# Fitting a nanobody to Immunity protein 22

A tryptophan lies on a strand of Immunity protein 22 from Fibrobacter, offering a broad ring to lean against and an NH that can donate a hydrogen bond. Around it, this target presents mostly hydrophobic side chains and a few charged ones. What should a nanobody set against such a surface?

Target sequence: MENDTFGGAILAWVKSAKAFLKVQAGTGDNLLEEDIREGFTDYCLWSTFRPESIDTDGELNMECLDSGMVLFRENCTPGEALESSYRQAFGKDFDRNDVIILMRGNDEQP

Starting nanobody: DVQLQESGGGLVQAGGSLRLSCAASGSTSRIFIWGWWRQAPGKEREFVARIIAKEVTELADSVKGRFTISIDSAENTLALQMNRLKPEDTAVYYCFAFSWDSYWGQGTQVTVSS

Backbone model:
Amino acid sequence: MENDTFGGAILAWVKSAKAFLKVQAGTGDNLLEEDIREGFTDYCLWSTFRPESIDTDGELNMECLDSGMVLFRENCTPGEALESSYRQAFGKDFDRNDVIILMRGNDEQP
Amino acid sequence: DVQLQESGGGLVQAGGSLRLSCAASGSTSRIFIWGWWRQAPGKEREFVARIIAKEVTELADSVKGRFTISIDSAENTLALQMNRLKPEDTAVYYCFAFSWDSYWGQGTQVTVSS
Repeated sequence: MENDTFGGAILAWVKSAKAFLKVQAGTGDNLLEEDIREGFTDYCLWSTFRPESIDTDGELNMECLDSGMVLFRENCTPGEALESSYRQAFGKDFDRNDVIILMRGNDEQP
Repeated sequence: DVQLQESGGGLVQAGGSLRLSCAASGSTSRIFIWGWWRQAPGKEREFVARIIAKEVTELADSVKGRFTISIDSAENTLALQMNRLKPEDTAVYYCFAFSWDSYWGQGTQVTVSS
């Protein structure tokens, strides 16, 4: 597949944060007019979460720690989406050894 | 969906060993967390051990050095090796899998006699 445009989702485990990082391709018309005028064409949404405990009903509690949006001036690739989201979420340079990719592409969300 | 079936529980003397197994079937390729929780009578369910991303292991402090967790990929089975068992390890042990939804086994009783 030579077309690397990011059109799905990535779920990763971030070892240093003991948290999942979920990155999803943008959908719909979520870019603001001012962003388009600045030349942005693509975006991704990210969220971080981690398992906390089992509640009284036996359900795993997944605490959402943070979320955000990354804007791109050109088509982003899955790698660019992951790296930019990681940088924004954790405030540090991407380290491939800190990340375990669990799912990539179209995910089968619940 | 994921179905989980535990086996290997029973009665054992303090200081002994026991190996629990959890066979998984169904949509198992997307299990992000696979592990063991336990519940003693009158207590809340508590974490024992888990494997994240089929690679990163975590154990509760109370079982470190005594319990080992592993996956047999060929048989799609999670194992908990329990050594140097103590009476306080007595509980129903539950296999747990997370793949966006939580899935639990029926539980297997472990009883450690003094």

All structures and binding effects here are computed, and it would take experiments to confirm them. Numbering runs sequentially along each chain, not by an antibody scheme.

At the outset, the binder's CDR1 loop covers the region around target F20 and L102, CDR2 lies by target W13 and I100, and CDR3 reaches target L11, L60 and M62. Each candidate makes one or two swaps in the baseline, the best binder so far.

## The aromatic contacts and CDR2

Can isoleucine replace the binder's rings in F32I/W100I? F32 rests on target L11, F20, L102 and M103, and W100 on target L11, K22 and P110. Predicted affinity decreases, so the baseline stays. I32 keeps only target F20, and I100 just grazes target Q109. Isoleucine is hydrophobic but probably too short at one or both positions.

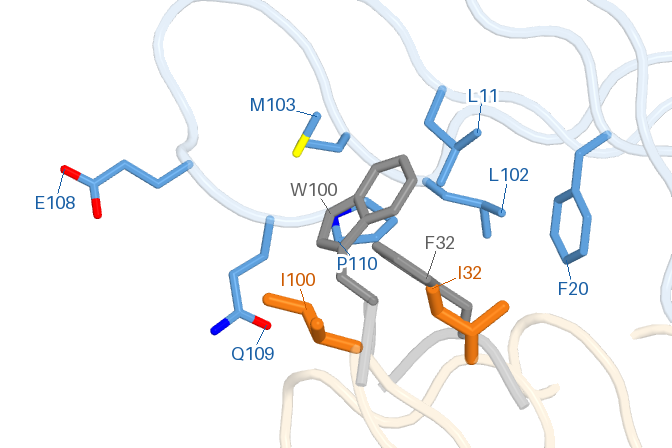
F32I/W100I near target L11, F20, L102 and P110, with old side chains gray, new ones orange and target residues blue. The close-ups each come from a single predicted structure, whose polar contacts are dashed; the text counts only contacts that most of the models share.

What about K54R/V56T in CDR2, where K54 has no stable partner and V56 only brushes target W13 and I100? The pair is predicted to boost binding greatly and becomes the baseline. R54 also lacks a partner, but T56 lies against target W13 and hydrogen-bonds to it. Binder A53 gains contact with that ring too, and binder E55 with target K15. Threonine adds a hydroxyl to a valine-like shape, a plausible source of the gain, though neither swap is tested alone.

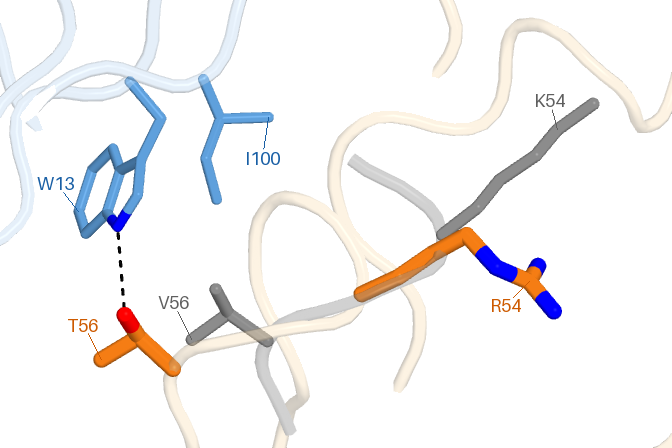
K54R/V56T with target W13 and I100.

Binder I52 sits against target W13 and F20, and binder F98 against target L60 and M62. How does I52K/F98L fare? It ranks far worse and is dropped. The complex cannot be modelled reliably, so there are no new contacts to read. A charge among aromatic rings could be costly, as could the smaller side chain at 98.

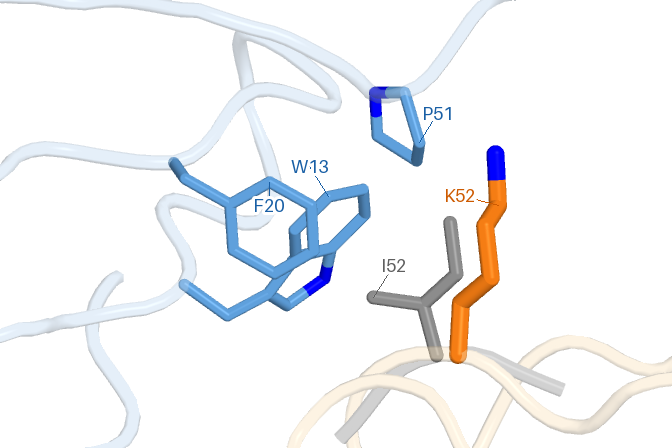
I52K with target W13, F20 and P51.

What follows from F32S/F96L, given that F32 touches target L11, F20 and L102, and F96 touches target I54 and L60? Predicted affinity decreases sharply, and both phenylalanines stay. S32 reaches only target F20, while L96 scarcely meets target L60. Binder W37 picks up contact with that leucine, but apparently cannot make up for the lost hydrophobic cover.

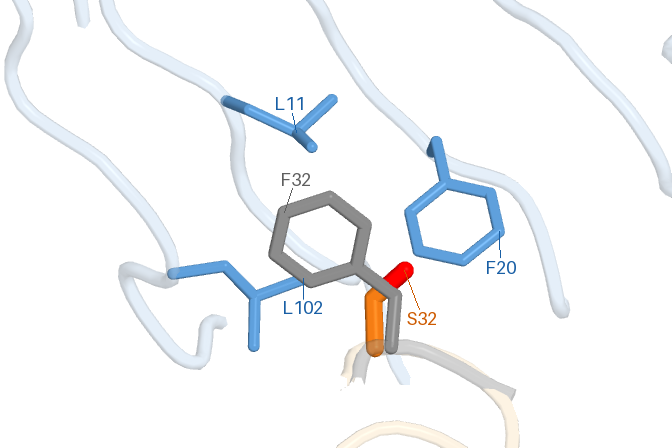
F32S with target L11, F20 and L102.

Binder T56 hydrogen-bonds to target W13, and binder W100 now leans on target L11 and M103. Where does T56I/W100F land? It ranks far worse than the baseline. I56 touches target I100 instead of W13, and F100 meets target M103 and Q109 but misses L11. The lost hydroxyl, the smaller ring or both may be responsible.

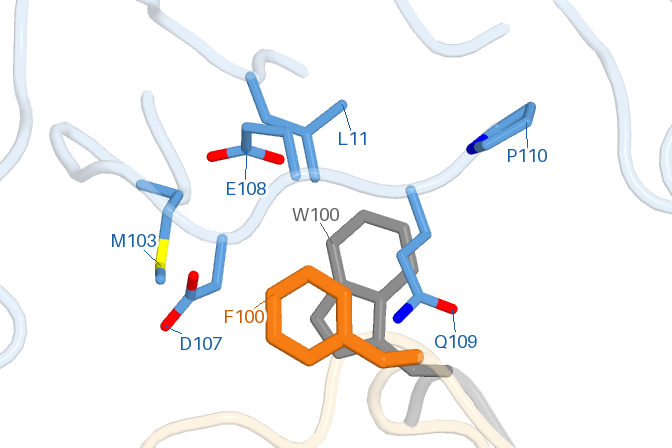
W100F with target L11, M103, Q109 and P110.

## CDR3 along the target's E59 strand

Binder D101 lies near the like charge of target E59. Its neighbour S102 nestles against that glutamate, with hydrogen bonds to it, including through its own backbone, and to the backbone of target L60. What does D101E/S102G do? It is predicted to diminish binding greatly and is discarded. Neither new residue holds a lasting contact. Glutamate keeps the negative charge, while flexible glycine may let the loop drift off the strand.

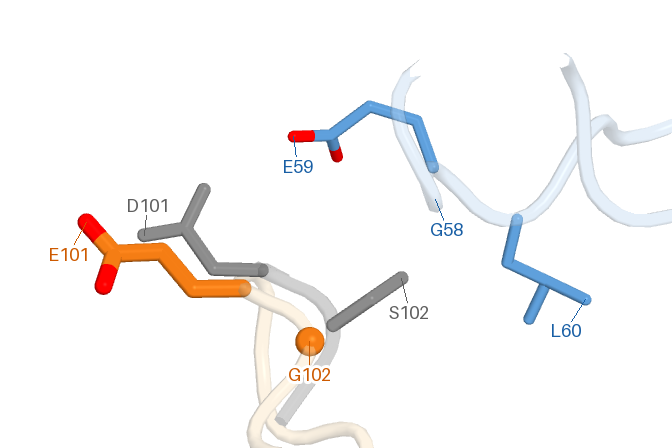
D101E/S102G with target G58, E59 and L60.

And E55D/D101K, which shortens the acid touching target K15 and I100 and reverses the charge beside target E59? Predicted affinity increases, and both swaps are carried forward. D55 keeps the same partners, and K101 makes only glancing contact with target E59. With no salt bridge evident, relief of repulsion is a reasonable guess, although this pair cannot apportion the credit.

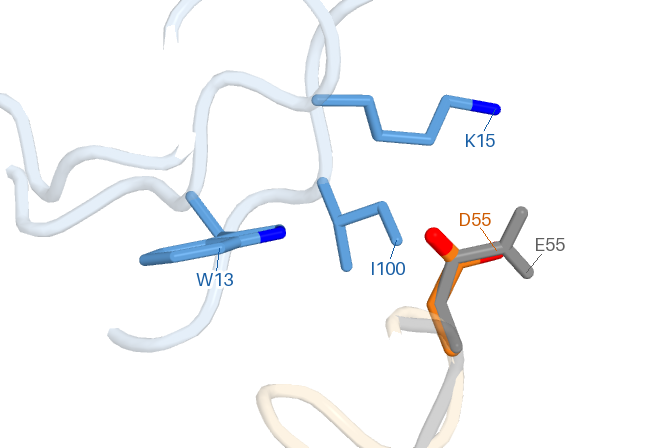
E55D with target W13, K15 and I100.

Do prolines suit these loops? R30P/S102P replaces an arginine that skims target M103 and E108, along with the serine bonded to target E59 and L60. The candidate ranks far worse and is set aside. P30 settles against target M103, but P102 loses hold of the strand. Proline has no backbone NH and restricts the chain's shape, either of which could spoil that pairing.

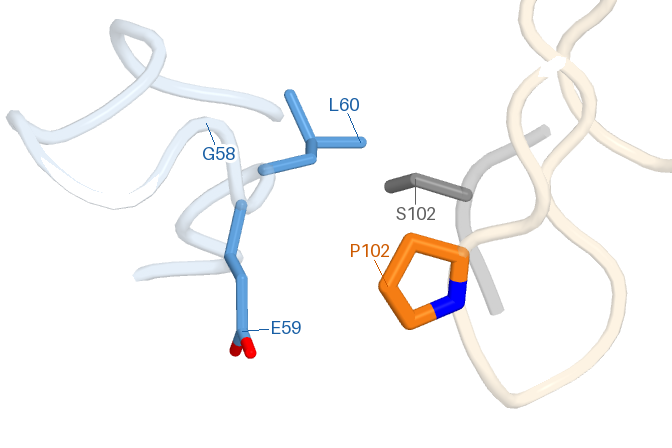
S102P with target G58, E59 and L60.

How much does binder K101 contribute through its light touch on target E59? K101G removes the side chain, and predicted affinity is about unchanged, so lysine stays. Glycine makes similarly faint contact. A positive charge seems unnecessary here, and any earlier benefit at this position more likely came from removing the acid.

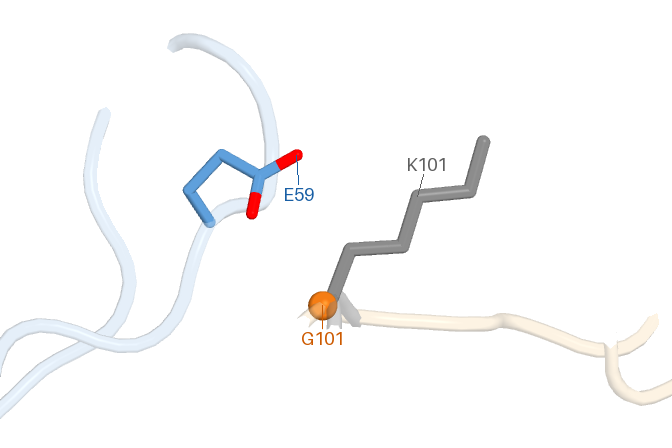
K101G beside target E59.

## The hydrophobic patch around target F20

Binder F98 lies on target L60 and M62. What happens with F98W alone? It is predicted to boost binding and joins the baseline. W98 keeps those partners and also reaches target F20, while binder R30 comes to rest on target M103. The larger indole probably bridges hydrophobic surface that a phenyl ring cannot span.

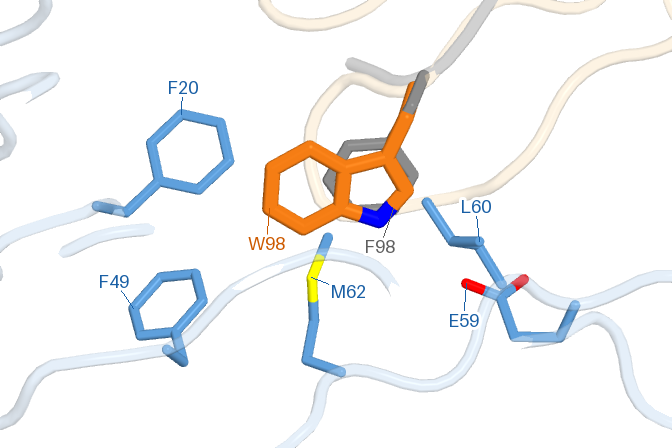
F98W with target F20, F49, L60 and M62.

What of D55E/W98F, with D55 currently on target I100 and W98 on target F20, L60 and M62? This candidate ranks worse, and the baseline holds. E55 adds contact with target K15, but F98 falls short of target F20. Since tryptophan helped on its own, its removal is the likelier cause.

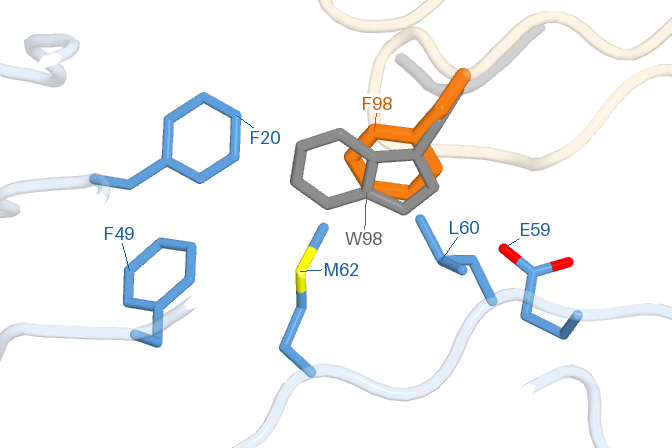
W98F with target F20, F49, L60 and M62.

Can a polar residue of similar size serve where binder I52 meets target W13 and F20? With I52N, predicted affinity decreases steeply, so isoleucine remains. N52 keeps target W13 but loses F20, the binder shifts, and contacts from its R30, R45 and A53 fall away. This single swap suggests that a nonpolar side chain against those rings helps seat the whole nanobody.

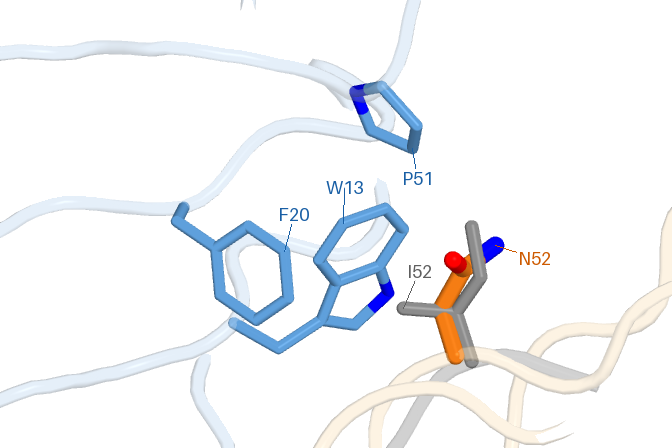
I52N with target W13, F20 and P51.

## CDR1 and the strand contacts of CDR3

Binder R30 touches target M103, and binder D55 touches target I100. Does R30G/D55E move the ranking? It comes out about level and is not adopted. G30 has no lasting contact, and E55 adds target K15. Unless the effects cancel, neither swap matters much, which supports blaming W98F for the decline of D55E/W98F.

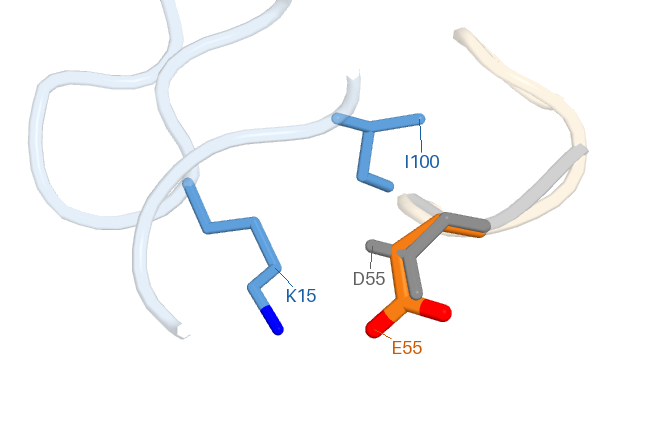
D55E with target K15 and I100.

What if S102R puts a positive charge where serine bonds to target E59 and L60? A large decrease in predicted affinity rules it out. R102 still touches target E59, but the hydrogen bonds vanish. Binder W37 and R45 lose target I54, and binder F96 loses target L60. The long side chain seems to pry this side of the interface apart.

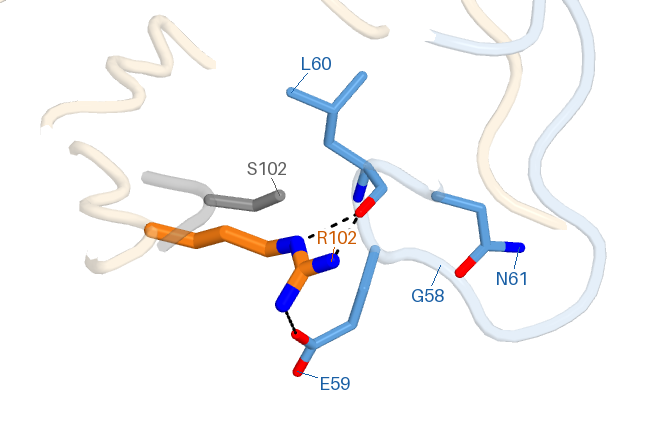
S102R with target G58, E59, L60 and N61.

How do flexible methionines compare in R30M/F32M? The arginine contacts target M103, and the ring covers target L11, F20, L102 and M103. Predicted binding hardly changes, and the baseline is kept. M30 finds no stable partner, and binder W98 loses target F20, but M32 still reaches target L11 and L102. Isoleucine and serine missed those leucines, so reach may matter more than aromaticity.

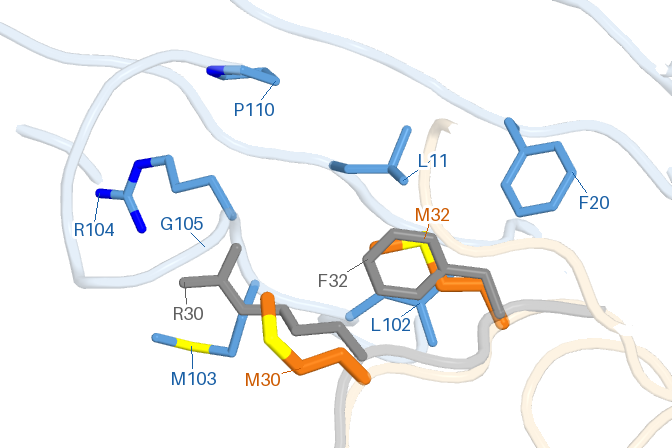
R30M/F32M with target L11, F20, L102 and M103.

What does D55L/S102R give, replacing the acid on target I100 as well as the serine on target E59 and L60? It ranks far worse and goes no further. L55 retains target I100. This time R102 forms a salt bridge with target E59, bonds to the backbone of target G58 and touches target I54. Yet the serine's hydrogen bonds are gone, and binder R45 and W104 lose target I54. Attractive new contacts apparently do not repay the disruption.

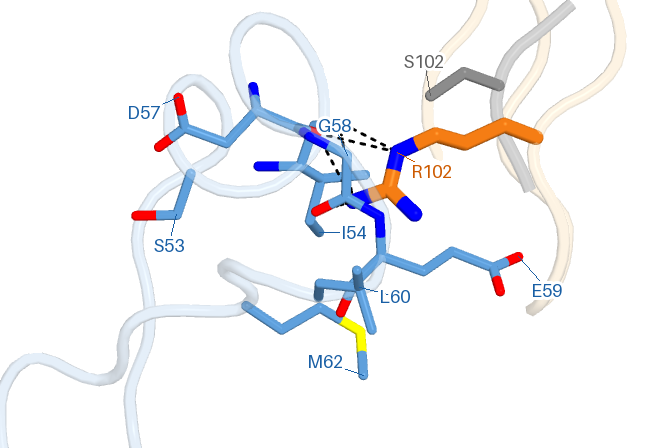
S102R with target I54, G58, E59 and L60.

Does a hydroxyl matter on the ring facing target L11, F20, L102 and M103? F32Y leaves predicted affinity essentially where it was, and phenylalanine stays. Y32 holds target L11, F20 and L102, though both it and binder R30 lose target M103. As with methionine, covering the leucines appears sufficient.

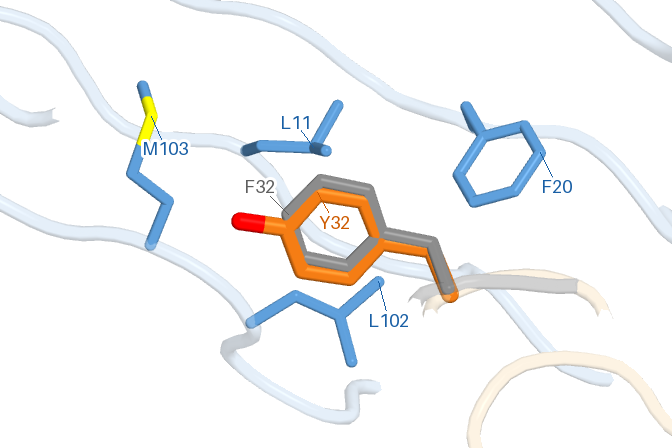
F32Y with target L11, F20, L102 and M103.

And what if S102A takes the hydroxyl off the serine bonded to target E59 and L60? The candidate ranks about the same, leaving the baseline in place. A102 stays snug against target E59 and keeps its backbone hydrogen bond to it, while the other bonds disappear. The hydroxyl therefore looks dispensable. What seems to count is a small side chain that preserves the backbone bond, which the glycine, proline and arginine candidates all lack.

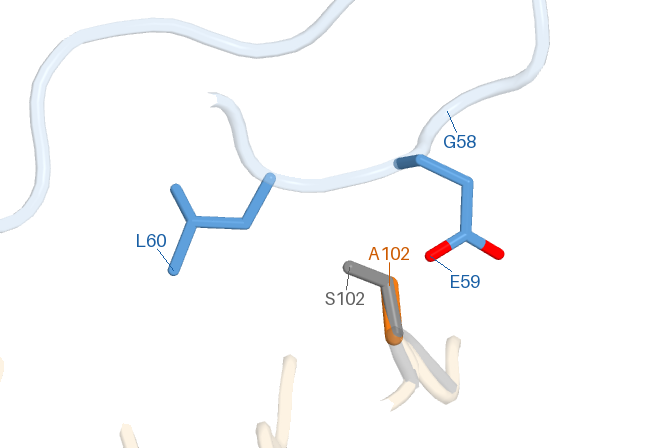
S102A with target G58, E59 and L60.

How does T56R/S102I fare, altering both the threonine bonded to target W13 and the serine bonded to target E59 and L60? It is predicted to diminish binding severely and is rejected. R56 touches target W13 without a hydrogen bond and sits against the like charge of target K18, although binder D55 now bonds to the tryptophan. I102 only skims target G58, E59 and L60. Repulsion in CDR2 and branched bulk in CDR3 could both contribute.

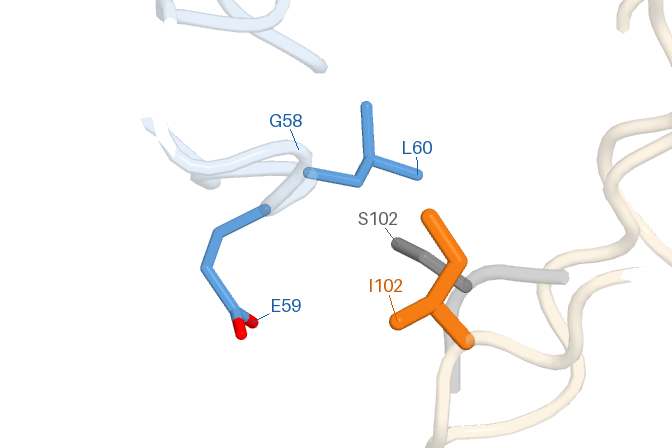
S102I with target G58, E59 and L60.

## The whole interface

The best design carries K54R/E55D/V56T/F98W/D101K. It ranks far better than the starting nanobody, and its interface is modelled with confidence.

Final sequence: DVQLQESGGGLVQAGGSLRLSCAASGSTSRIFIWGWWRQAPGKEREFVARIIARDTTELADSVKGRFTISIDSAENTLALQMNRLKPEDTAVYYCFAWSWKSYWGQGTQVTVSS

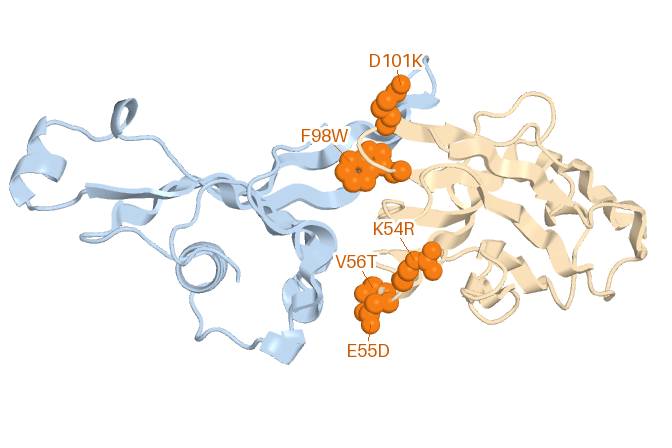
The final complex, with the target pale blue, the binder pale orange and side chains that differ from the start as orange spheres.

So what does this target want? The predictions favor broad hydrophobic cover of its strands. The clearest cases are binder I52, against target W13 and F20, and binder W98, spanning target F20, L60 and M62. Binder position 32 accepts phenylalanine, tyrosine or methionine, each long enough to reach target L11 and L102. Binder F96 and W100 seem worth keeping, although they are changed only in paired swaps.

Among polar contacts, the predictions favor threonine at binder 56, hydrogen-bonded to target W13, with the caveat that it arrives together with R54. At binder 102 they favor serine or alanine, which keep the backbone bonded to target E59. Binder positions 30 and 55 appear more forgiving, and 101 does about as well with glycine as with lysine.

The predictions argue against polar residues at binder 52, smaller side chains across the hydrophobic patch and probably an acid at binder 101. At binder 102, avoid arginine, even when it offers a salt bridge, and be wary of isoleucine, proline and glycine, which all let go of the target's strand in the modelled complexes.